# Minibinder design against a four helix bundle protein

The target was a four helix bundle protein from Deltaproteobacteria bacterium.

Target sequence: MRRCHLRLHLGRKKPAPSARLLLGIPIVGALPFEKLHAYQESRRLLDAVREAAISEGRLRDQALRAATSVCLNISEGAGRSGAADKARVYGIARGENCEVAAALDIALAGGLCLAEPARRGLLHARAVHALLSGLIRRFQIAG

Starting binder: MHHHFSPEEIVAIKEYARAEYGDSYLEEMRGVEDDPEAEQALYAALREMAKTSDGPEARRLRRVVRRRR

Backbone model:
């Protein structure tokens, strides 16, 4: 028993507590966007934009606004019920994602940011673009 | 982007994605497979992300990439 306990300690991690019991309030089921990897990648994109510490204020504010908009539009598309409506809203998110990528590219070219997080942000922006394109295509075909 | 990924490279990218983000990431990647440009972009992005990852799947992917022409 104690040897099994030690092996479990070394080689296993317990499942994380579910968000289903946030603040003692049971949460039944996940919200539509929570398990969507396009959303999760967009959150990593937003984090990378913050970490890039873009030094030019207008560019920084535009990048942060656009990155937030990507997350929110993915969440909205995930919550919509009609295929054509989902594809349209995911299309808006894809457009905003291109703006974020352009802002990071401008910041890198101008030496206006921390390069490592900005380049990581561009990788996340590419992942978001690809995953959104797949979602859009899926719901365009279904509509 | 007109990259071509070998079958060995694609397997290694998918193993990295599964290890890092779970099986559900692979399910979402399937939605990309009938859009070749999006698929190539995603594979390229994951390969680049793996360069700074320490997991065994990331290391295997880096070895596979070094062996191709």
């Amino acid at each position: 028993m104690r040897r099994c306990h030690l092996r479990l300690h070394l080689g296993r991690k317990k499942p994380a507590p579910s968000a289903r019991l946030l603040l003692g309030i049971p949460i039944v089921g996940a919200l539509p966007f929570e398990k969507l990897h396009a959303y999760q990648e967009s959150r990593r994109l937003l984090d990378a934009v913050r970490e890039a510490a873009i030094s030019e204020g207008r560019l920084r504010d535009q990048a942060l606004r656009a990155a937030t908009s990507v997350c929110l539009n993915i969440s909205e598309g995930a919550g919509r019920s009609g295929a054509a409506d989902k594809a349209r809203v995911y299309g808006i998110a894809r457009g905003e994602n291109c703006e974020v990528a352009a802002a990071l590219d401008i910041a890198l070219a101008g030496g206006l940011c921390l390069a490592e997080p900005a380049r990581r942000g561009l990788l996340h922006a590419r992942a978001v673009h690809a995953l959104l394109s797949g979602l859009i295509r899926r719901f365009q075909i279904a509509g | 982007m007109h990259h071509h990924f070998s079958p060995e490279e694609i397997v290694a990218i998918k193993e990295y994605a599964r290890a890092e983000y779970g099986d559900s990431y692979l399910e979402e990647m399937r939605g990309v497979e009938d859009d070749p440009e999006a698929e190539q972009a995603l594979y390229a992005a994951l390969r680049e992300m793996a360069k700074t990852s320490d997991g065994p799947e990331a290391r295997r992917l880096r070895r596979v990439v070094r062996r191709r022409r």

All structures and outcomes here were predicted by computation, and none was measured.

## Helices 2 and 3 near target Ala130

The A41I variant was predicted to bind the target more strongly than the starting design. Binder Ala41, in helix 3, had made no steady contact, whereas isoleucine packed against target Arg126 and Ala130. The larger hydrophobic side chain probably filled space that alanine could not reach. Elsewhere, binder Glu20 gained a salt bridge to target Arg44 and binder Tyr21 gained contacts, while binder Ser24 and Tyr25 lost hydrogen bonds. A41I was carried forward into the current lead.

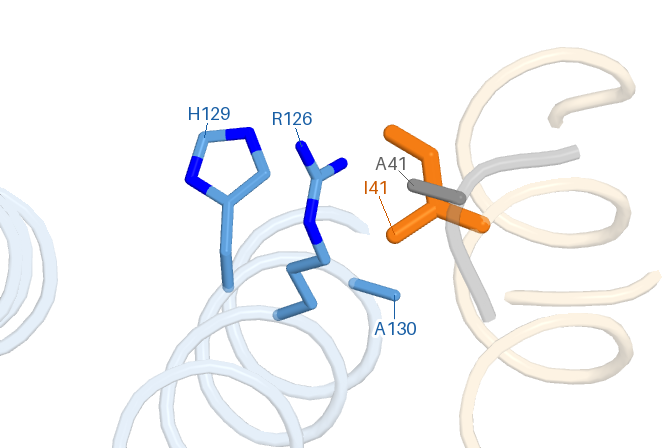
A41I beside target Arg126, His129 and Ala130, with the old side chain gray, the new one orange and target residues blue. Dashes in these pictures mark polar contacts in a single prediction; only those that persist from model to model count as bonds in the text.

In the presence of E27D and V32M, both in helix 2, predicted binding appeared greatly diminished. Binder Glu27 had only grazed target Arg138, and the shorter aspartate made no steady contact. Binder Val32 had rested on target Leu131, whereas methionine lay on Ala130. The binder shifted and lost the salt bridge from its Glu20 to target Arg44. Neither swap could be blamed alone.

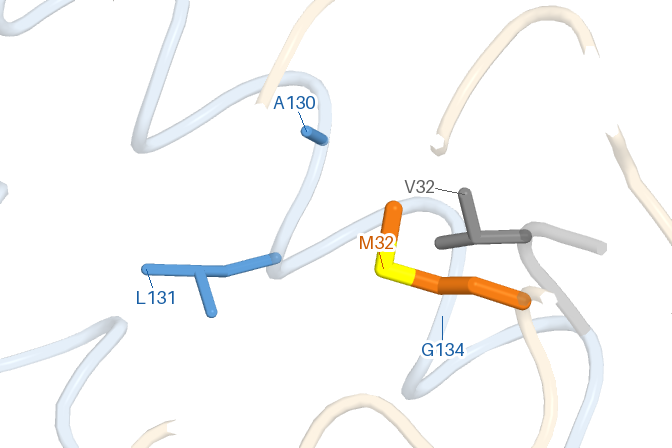
V32M with target Ala130, Leu131 and Gly134.

## Binder position 42 and target Ala127

The modelled interaction of the L42Q variant lost much strength against the current lead. Binder Leu42, in helix 3, had sat against target Ala127 and Leu131, and with glutamine no reliable bound arrangement emerged. A polar amide would probably be costly to bury against these nonpolar side chains.

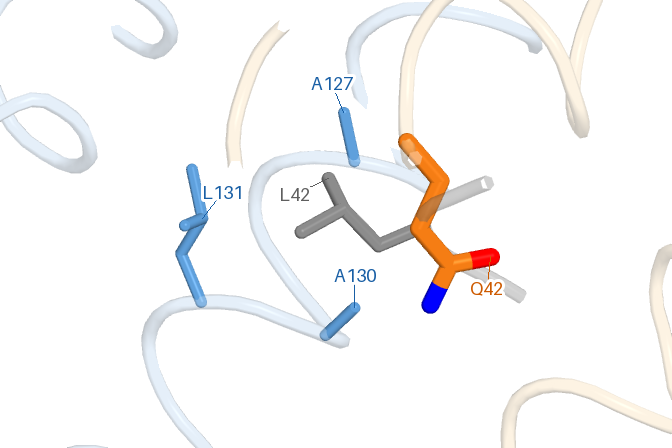
L42Q with target Ala127, Ala130 and Leu131.

With L42Y in place, binding was expected to be weaker than for the current lead. Tyrosine kept leucine's contacts with target Ala127 and Leu131, added packing on Ala130 and His37, and hydrogen-bonded to His37. These extra contacts did not explain the decline. The ring may have preserved the nonpolar character of the site while fitting it less well than leucine.

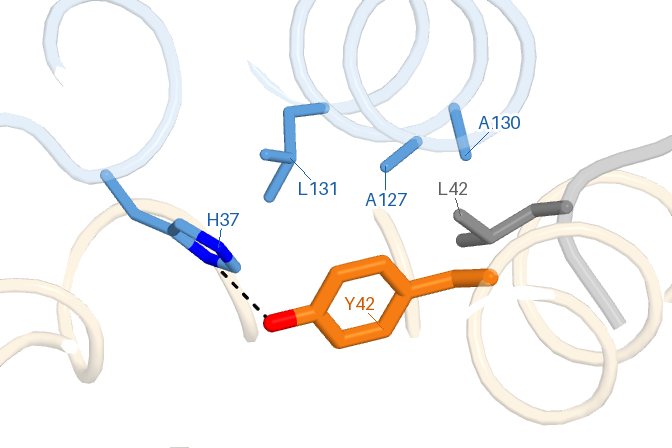
L42Y with target His37, Ala127, Ala130 and Leu131.

L42K in the binder likely made it far poorer than the current lead. Leucine's packing on target Ala127 and Leu131 gave way to a complex that could not be modelled with confidence. Together, the swaps here suggested a site that suited a medium-sized hydrocarbon, tolerated a ring at a cost, and rejected an amide or a positive charge.

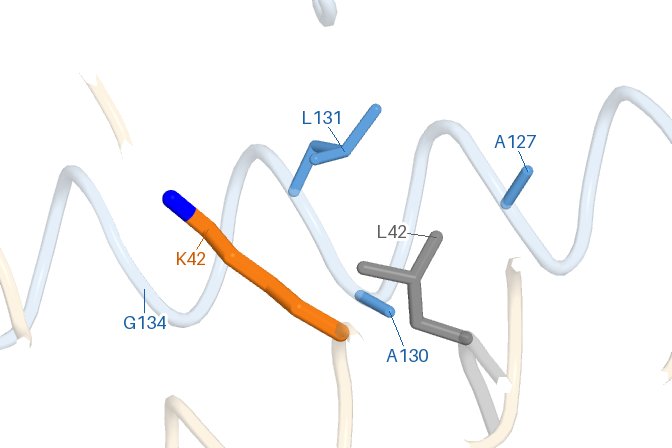
L42K with target Ala127, Ala130, Leu131 and Gly134.

## The surface around target His37 and Arg44

The variant combining Y21F and S24G was predicted to bind more strongly than the current lead. Binder Tyr21, in helix 1, had packed on target His37, Gln40, Glu41 and Arg44 and hydrogen-bonded to all but His37. Phenylalanine, which lacks the hydroxyl, kept only the packing on Arg44. Binder Ser24, in helix 2, had leaned on target Lys35 and bonded to its backbone, while glycine merely brushed His37.

The binder moved, and its Tyr25 gained packing on target Glu41 and Leu131 and a hydrogen bond to Glu41. This better seating may have outweighed the losses, which included the binder's Glu20 salt bridge and some helix 3 packing. Their separate effects were unknown, and both swaps joined the current lead.

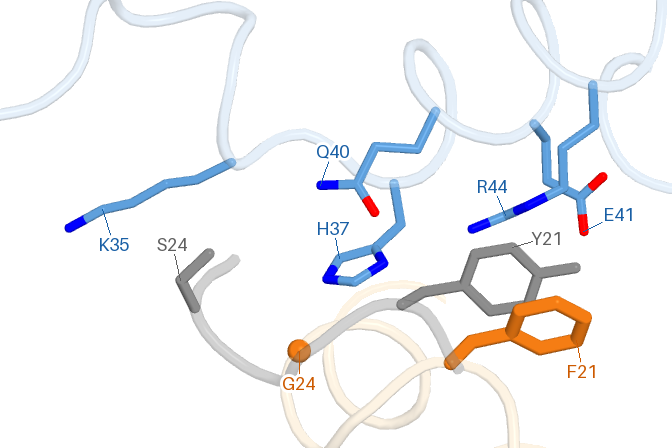
Y21F and S24G with target Lys35, His37, Gln40, Glu41 and Arg44.

In the presence of F21L and E28R, modelled binding appeared sharply diminished. Binder Phe21 had rested on target Arg44. Binder Glu28, in helix 2, had packed on target Leu36 and His37 and hydrogen-bonded to the backbone of His37 and Ala38. The variant could not be placed reliably. Arginine cannot accept hydrogen bonds from backbone amides as a carboxylate can, which was a plausible cause, though F21L may also have contributed.

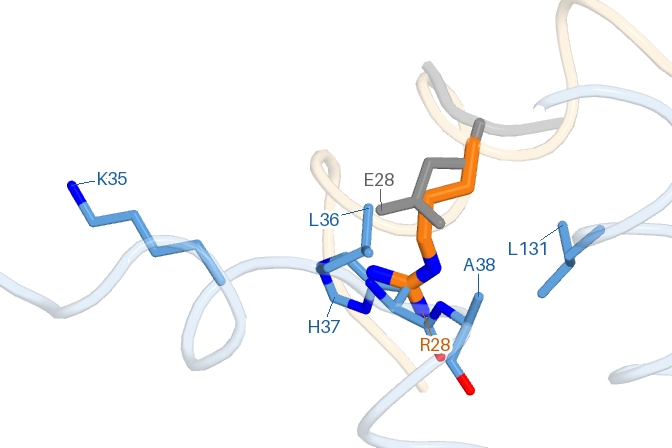
E28R laid onto the earlier design's pose, with target Lys35, Leu36, His37, Ala38 and Leu131.

The computed interaction of the variant with F21M and A45P lost a great deal of strength against the current lead. Methionine replaced the ring that had lain on target Arg44, and proline replaced a helix 3 alanine that had only skimmed target Leu123, Arg126 and Ala127. No dependable complex was found. Proline tends to disrupt helices, so a distorted helix 3, the missing ring or both could have been responsible.

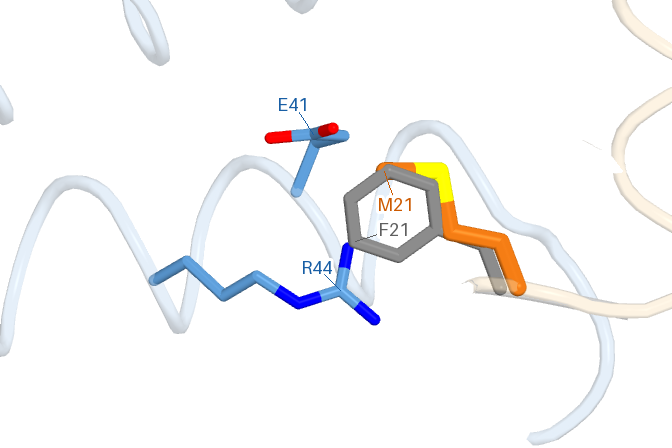
F21M laid onto the earlier design's pose, with target Glu41 and Arg44.

With Y25F and I41L in place, predicted binding was much weaker than for the current lead. At binder position 25, phenylalanine still packed on target His37 and Leu131 and made a backbone hydrogen bond to His37, but it lost tyrosine's packing and hydrogen bond with Glu41. At binder position 41, leucine kept the contact with target Arg126 and added His129. The missing hydroxyl was a reasonable suspect, although this pair could not isolate it.

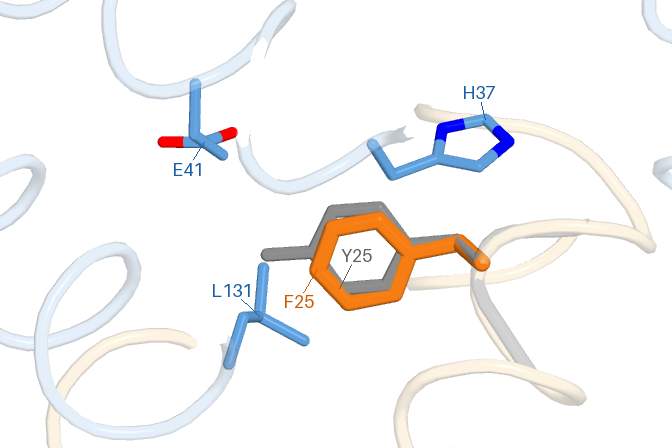
Y25F with target His37, Glu41 and Leu131, the old binder laid onto the new pose.

## Along the target's last helix and across to Arg44

A38Q in the binder likely made it much poorer than the current lead. Binder Ala38, in helix 3, had packed on target Ala130. Glutamine kept that contact and reached Ser133, but the binder shifted. The helices probably approached too closely here to accommodate a longer, polar side chain.

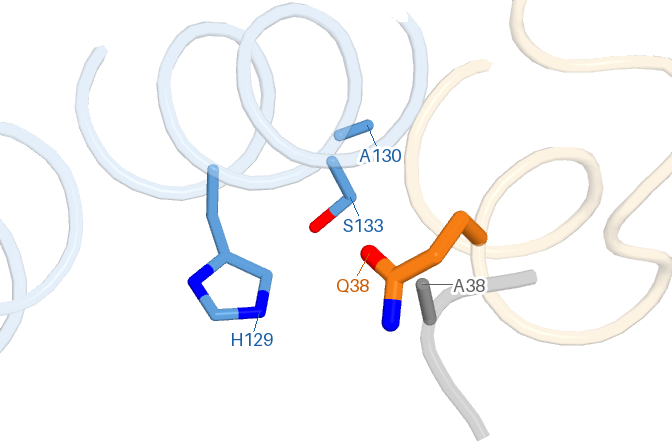
A38Q with target His129, Ala130 and Ser133.

The V32I variant was predicted to bind far less strongly than the current lead. Binder Val32 had lightly touched target Ala130, Leu131 and Gly134, whereas isoleucine pressed on Gly134. The contacts did not account for so large a loss from one added carbon. Limited room was one possibility, consistent with the earlier variant carrying methionine here.

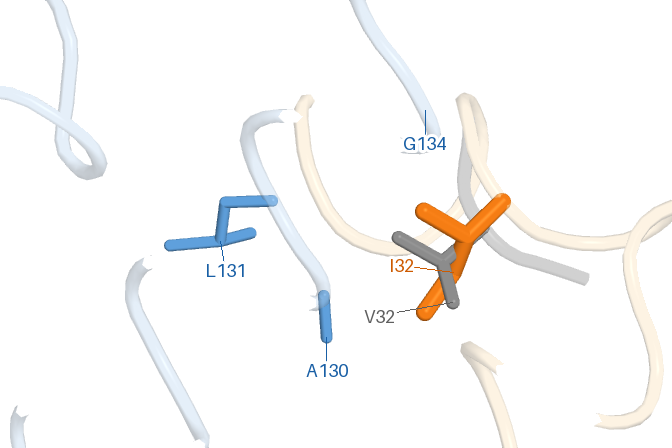
V32I with target Ala130, Leu131 and Gly134.

In the presence of F21L and E48I, expected binding appeared heavily diminished. Binder Phe21 had packed on target Arg44, and binder Glu48, in helix 3, on target Leu123. The variant had no trustworthy placement, even though isoleucine might seem a natural partner for leucine. Every variant lacking a ring at position 21 had fared badly, suggesting that a flat aromatic face suited Arg44, but each also carried another swap.

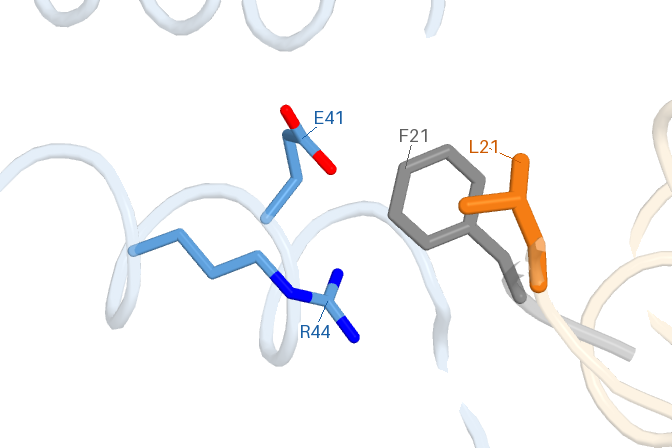
F21L with target Glu41 and Arg44.

The modelled interaction of the G31L variant gained strength over the current lead. Binder Gly31, in helix 2, had scarcely met target Gly134, whereas leucine packed on Gly134, Leu135 and Arg138. Because target Gly134 has no side chain, it probably left a hollow that leucine could fill, bordered by Leu135 and the hydrocarbon stem of Arg138. Leucine also favors a helix more than glycine does. G31L became part of the current lead.

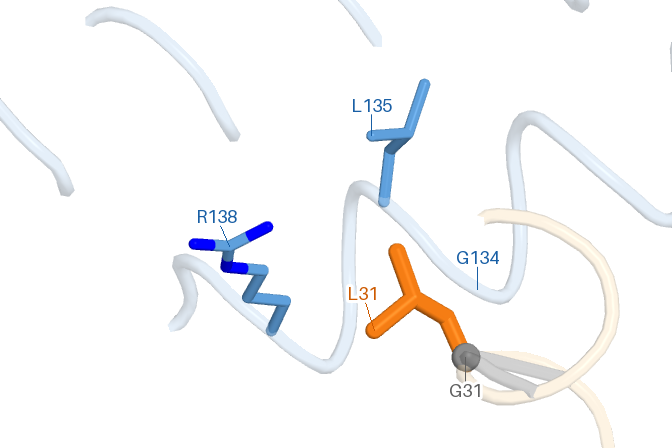
G31L with target Gly134, Leu135 and Arg138.

## Binder positions 25, 28 and 38

With Y25R in place, computed binding was weaker than for the current lead. Binder Tyr25 had packed on target His37, Glu41 and Leu131, with hydrogen bonds to Glu41 and, through backbone, to His37. Arginine kept only the packing on His37 and formed no salt bridge to Glu41 despite its opposite charge. Binder Glu20 regained its salt bridge to target Arg44, which may have softened the loss.

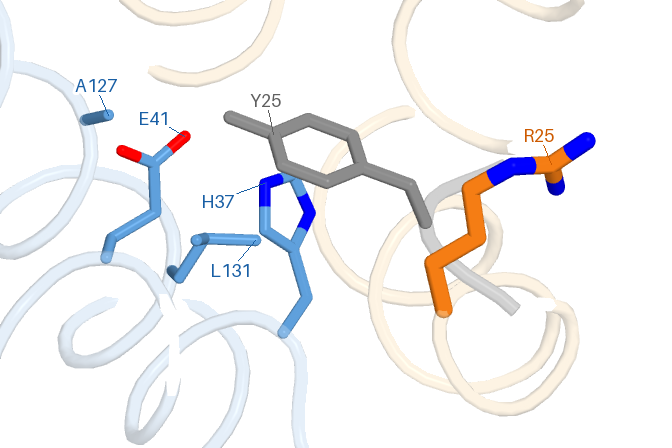
Y25R with target His37, Glu41, Ala127 and Leu131.

A38Q, now in the binder carrying Leu31, likely made it poorer than the current lead. Glutamine packed on target Ala130 as alanine had. Elsewhere, binder Phe21 gained a backbone hydrogen bond to target His37, while binder Tyr25 lost its packing on target Glu41. The penalty was smaller than before, but both results suggested that alanine fitted better.

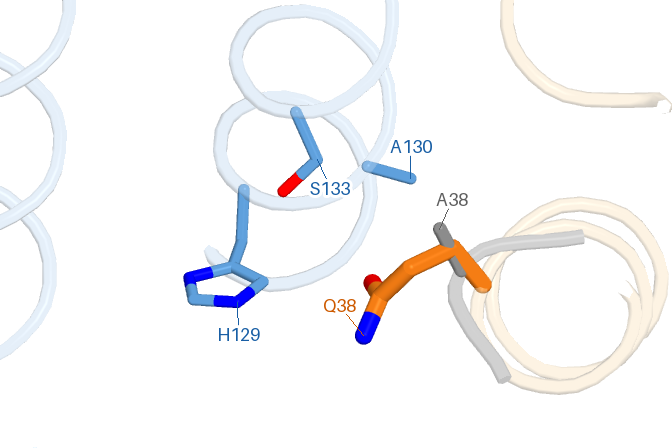
A38Q in the Leu31 binder, with target His129, Ala130 and Ser133.

The E28L variant was predicted to bind much less strongly than the current lead, and its position on the target was left uncertain. Leucine could offer a surface for packing on target Leu36 and His37, but its side chain could not reproduce glutamate's hydrogen bonds to the backbone of target His37 and Ala38. This lone swap supported the inference from the E28R variant that the carboxylate anchored the binder.

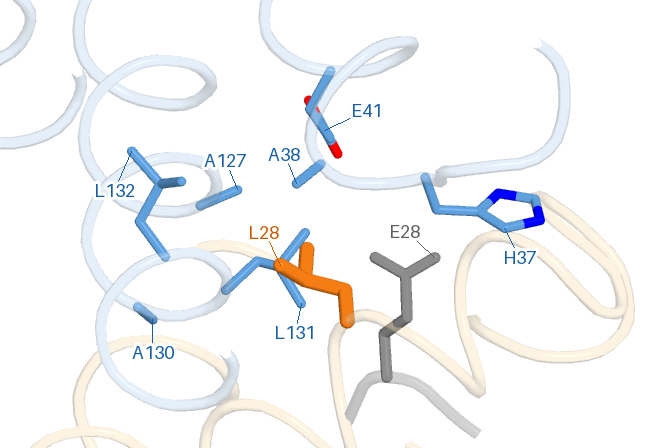
E28L laid onto the earlier design's pose, with target His37, Ala38, Glu41, Ala127, Ala130, Leu131 and Leu132.

In the presence of Y25L, predicted binding appeared greatly diminished. Leucine retained packing on target His37 and Leu131 but lost tyrosine's hydrogen bonds and its packing on Glu41. Phenylalanine, arginine and leucine had all given up target Glu41, suggesting that this position needed both tyrosine's ring and its hydroxyl.

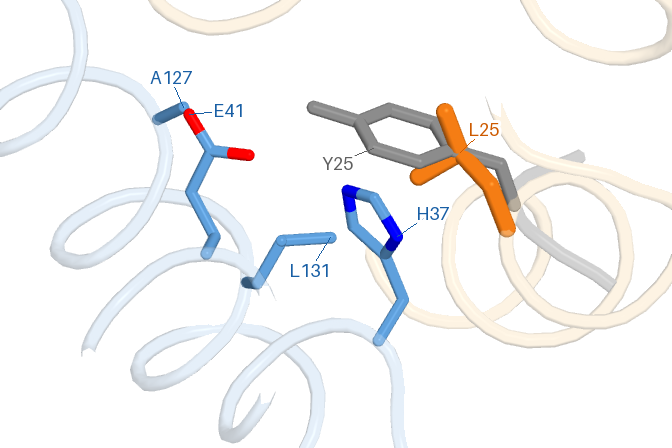
Y25L with target His37, Glu41, Ala127 and Leu131.

## What the target wanted from a binder

The best design carried Y21F, S24G, G31L and A41I. It had a confidently modelled interface and was predicted to bind far better than the starting design.

Final binder: MHHHFSPEEIVAIKEYARAEFGDGYLEEMRLVEDDPEAEQILYAALREMAKTSDGPEARRLRRVVRRRR

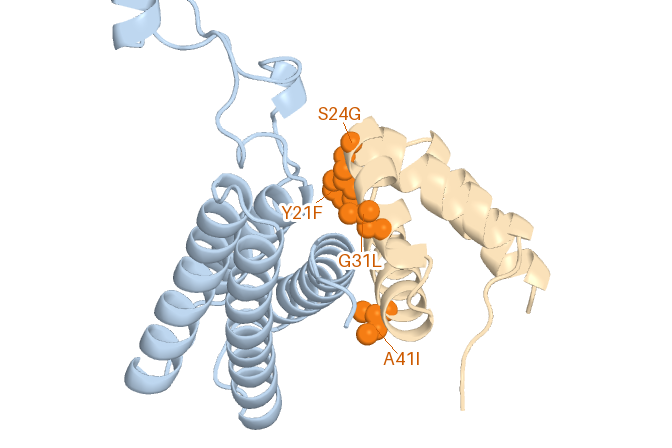
The final complex, with the target pale blue, the binder pale orange and the side chains that differ from the start as orange spheres.

Around target His37, the predictions favored precise hydrogen bonding. Binder Glu28 engaged the backbone of target His37 and Ala38, and binder Tyr25 bonded to target Glu41 while packing on His37 and Leu131. An aromatic ring at binder position 21 seemed to suit target Arg44, alongside glycine at 24, though neither was tested alone.

Along the target's last helix, the predictions favored hydrophobic side chains sized to the available space. Binder Leu31 covered target Gly134, Leu135 and Arg138, binder Ile41 met target Arg126, and binder Leu42 lay on target Ala127 and Ala130. Binder Val32 and Ala38, both beside target Ala130, did best left small. Binder Glu48 and Met49 completed the interface at target Leu123, with Met49 also on His124, but their individual importance was not established.

The predictions argued against replacing binder Tyr25 or Glu28, putting an amide, a charge or a large ring at position 42, and enlarging positions 32 or 38. Proline in helix 3 was also suspect. Added contacts alone were a poor guide, and the clearest predicted gains came from giving a small, nearly idle residue a hydrophobic side chain that reached the target.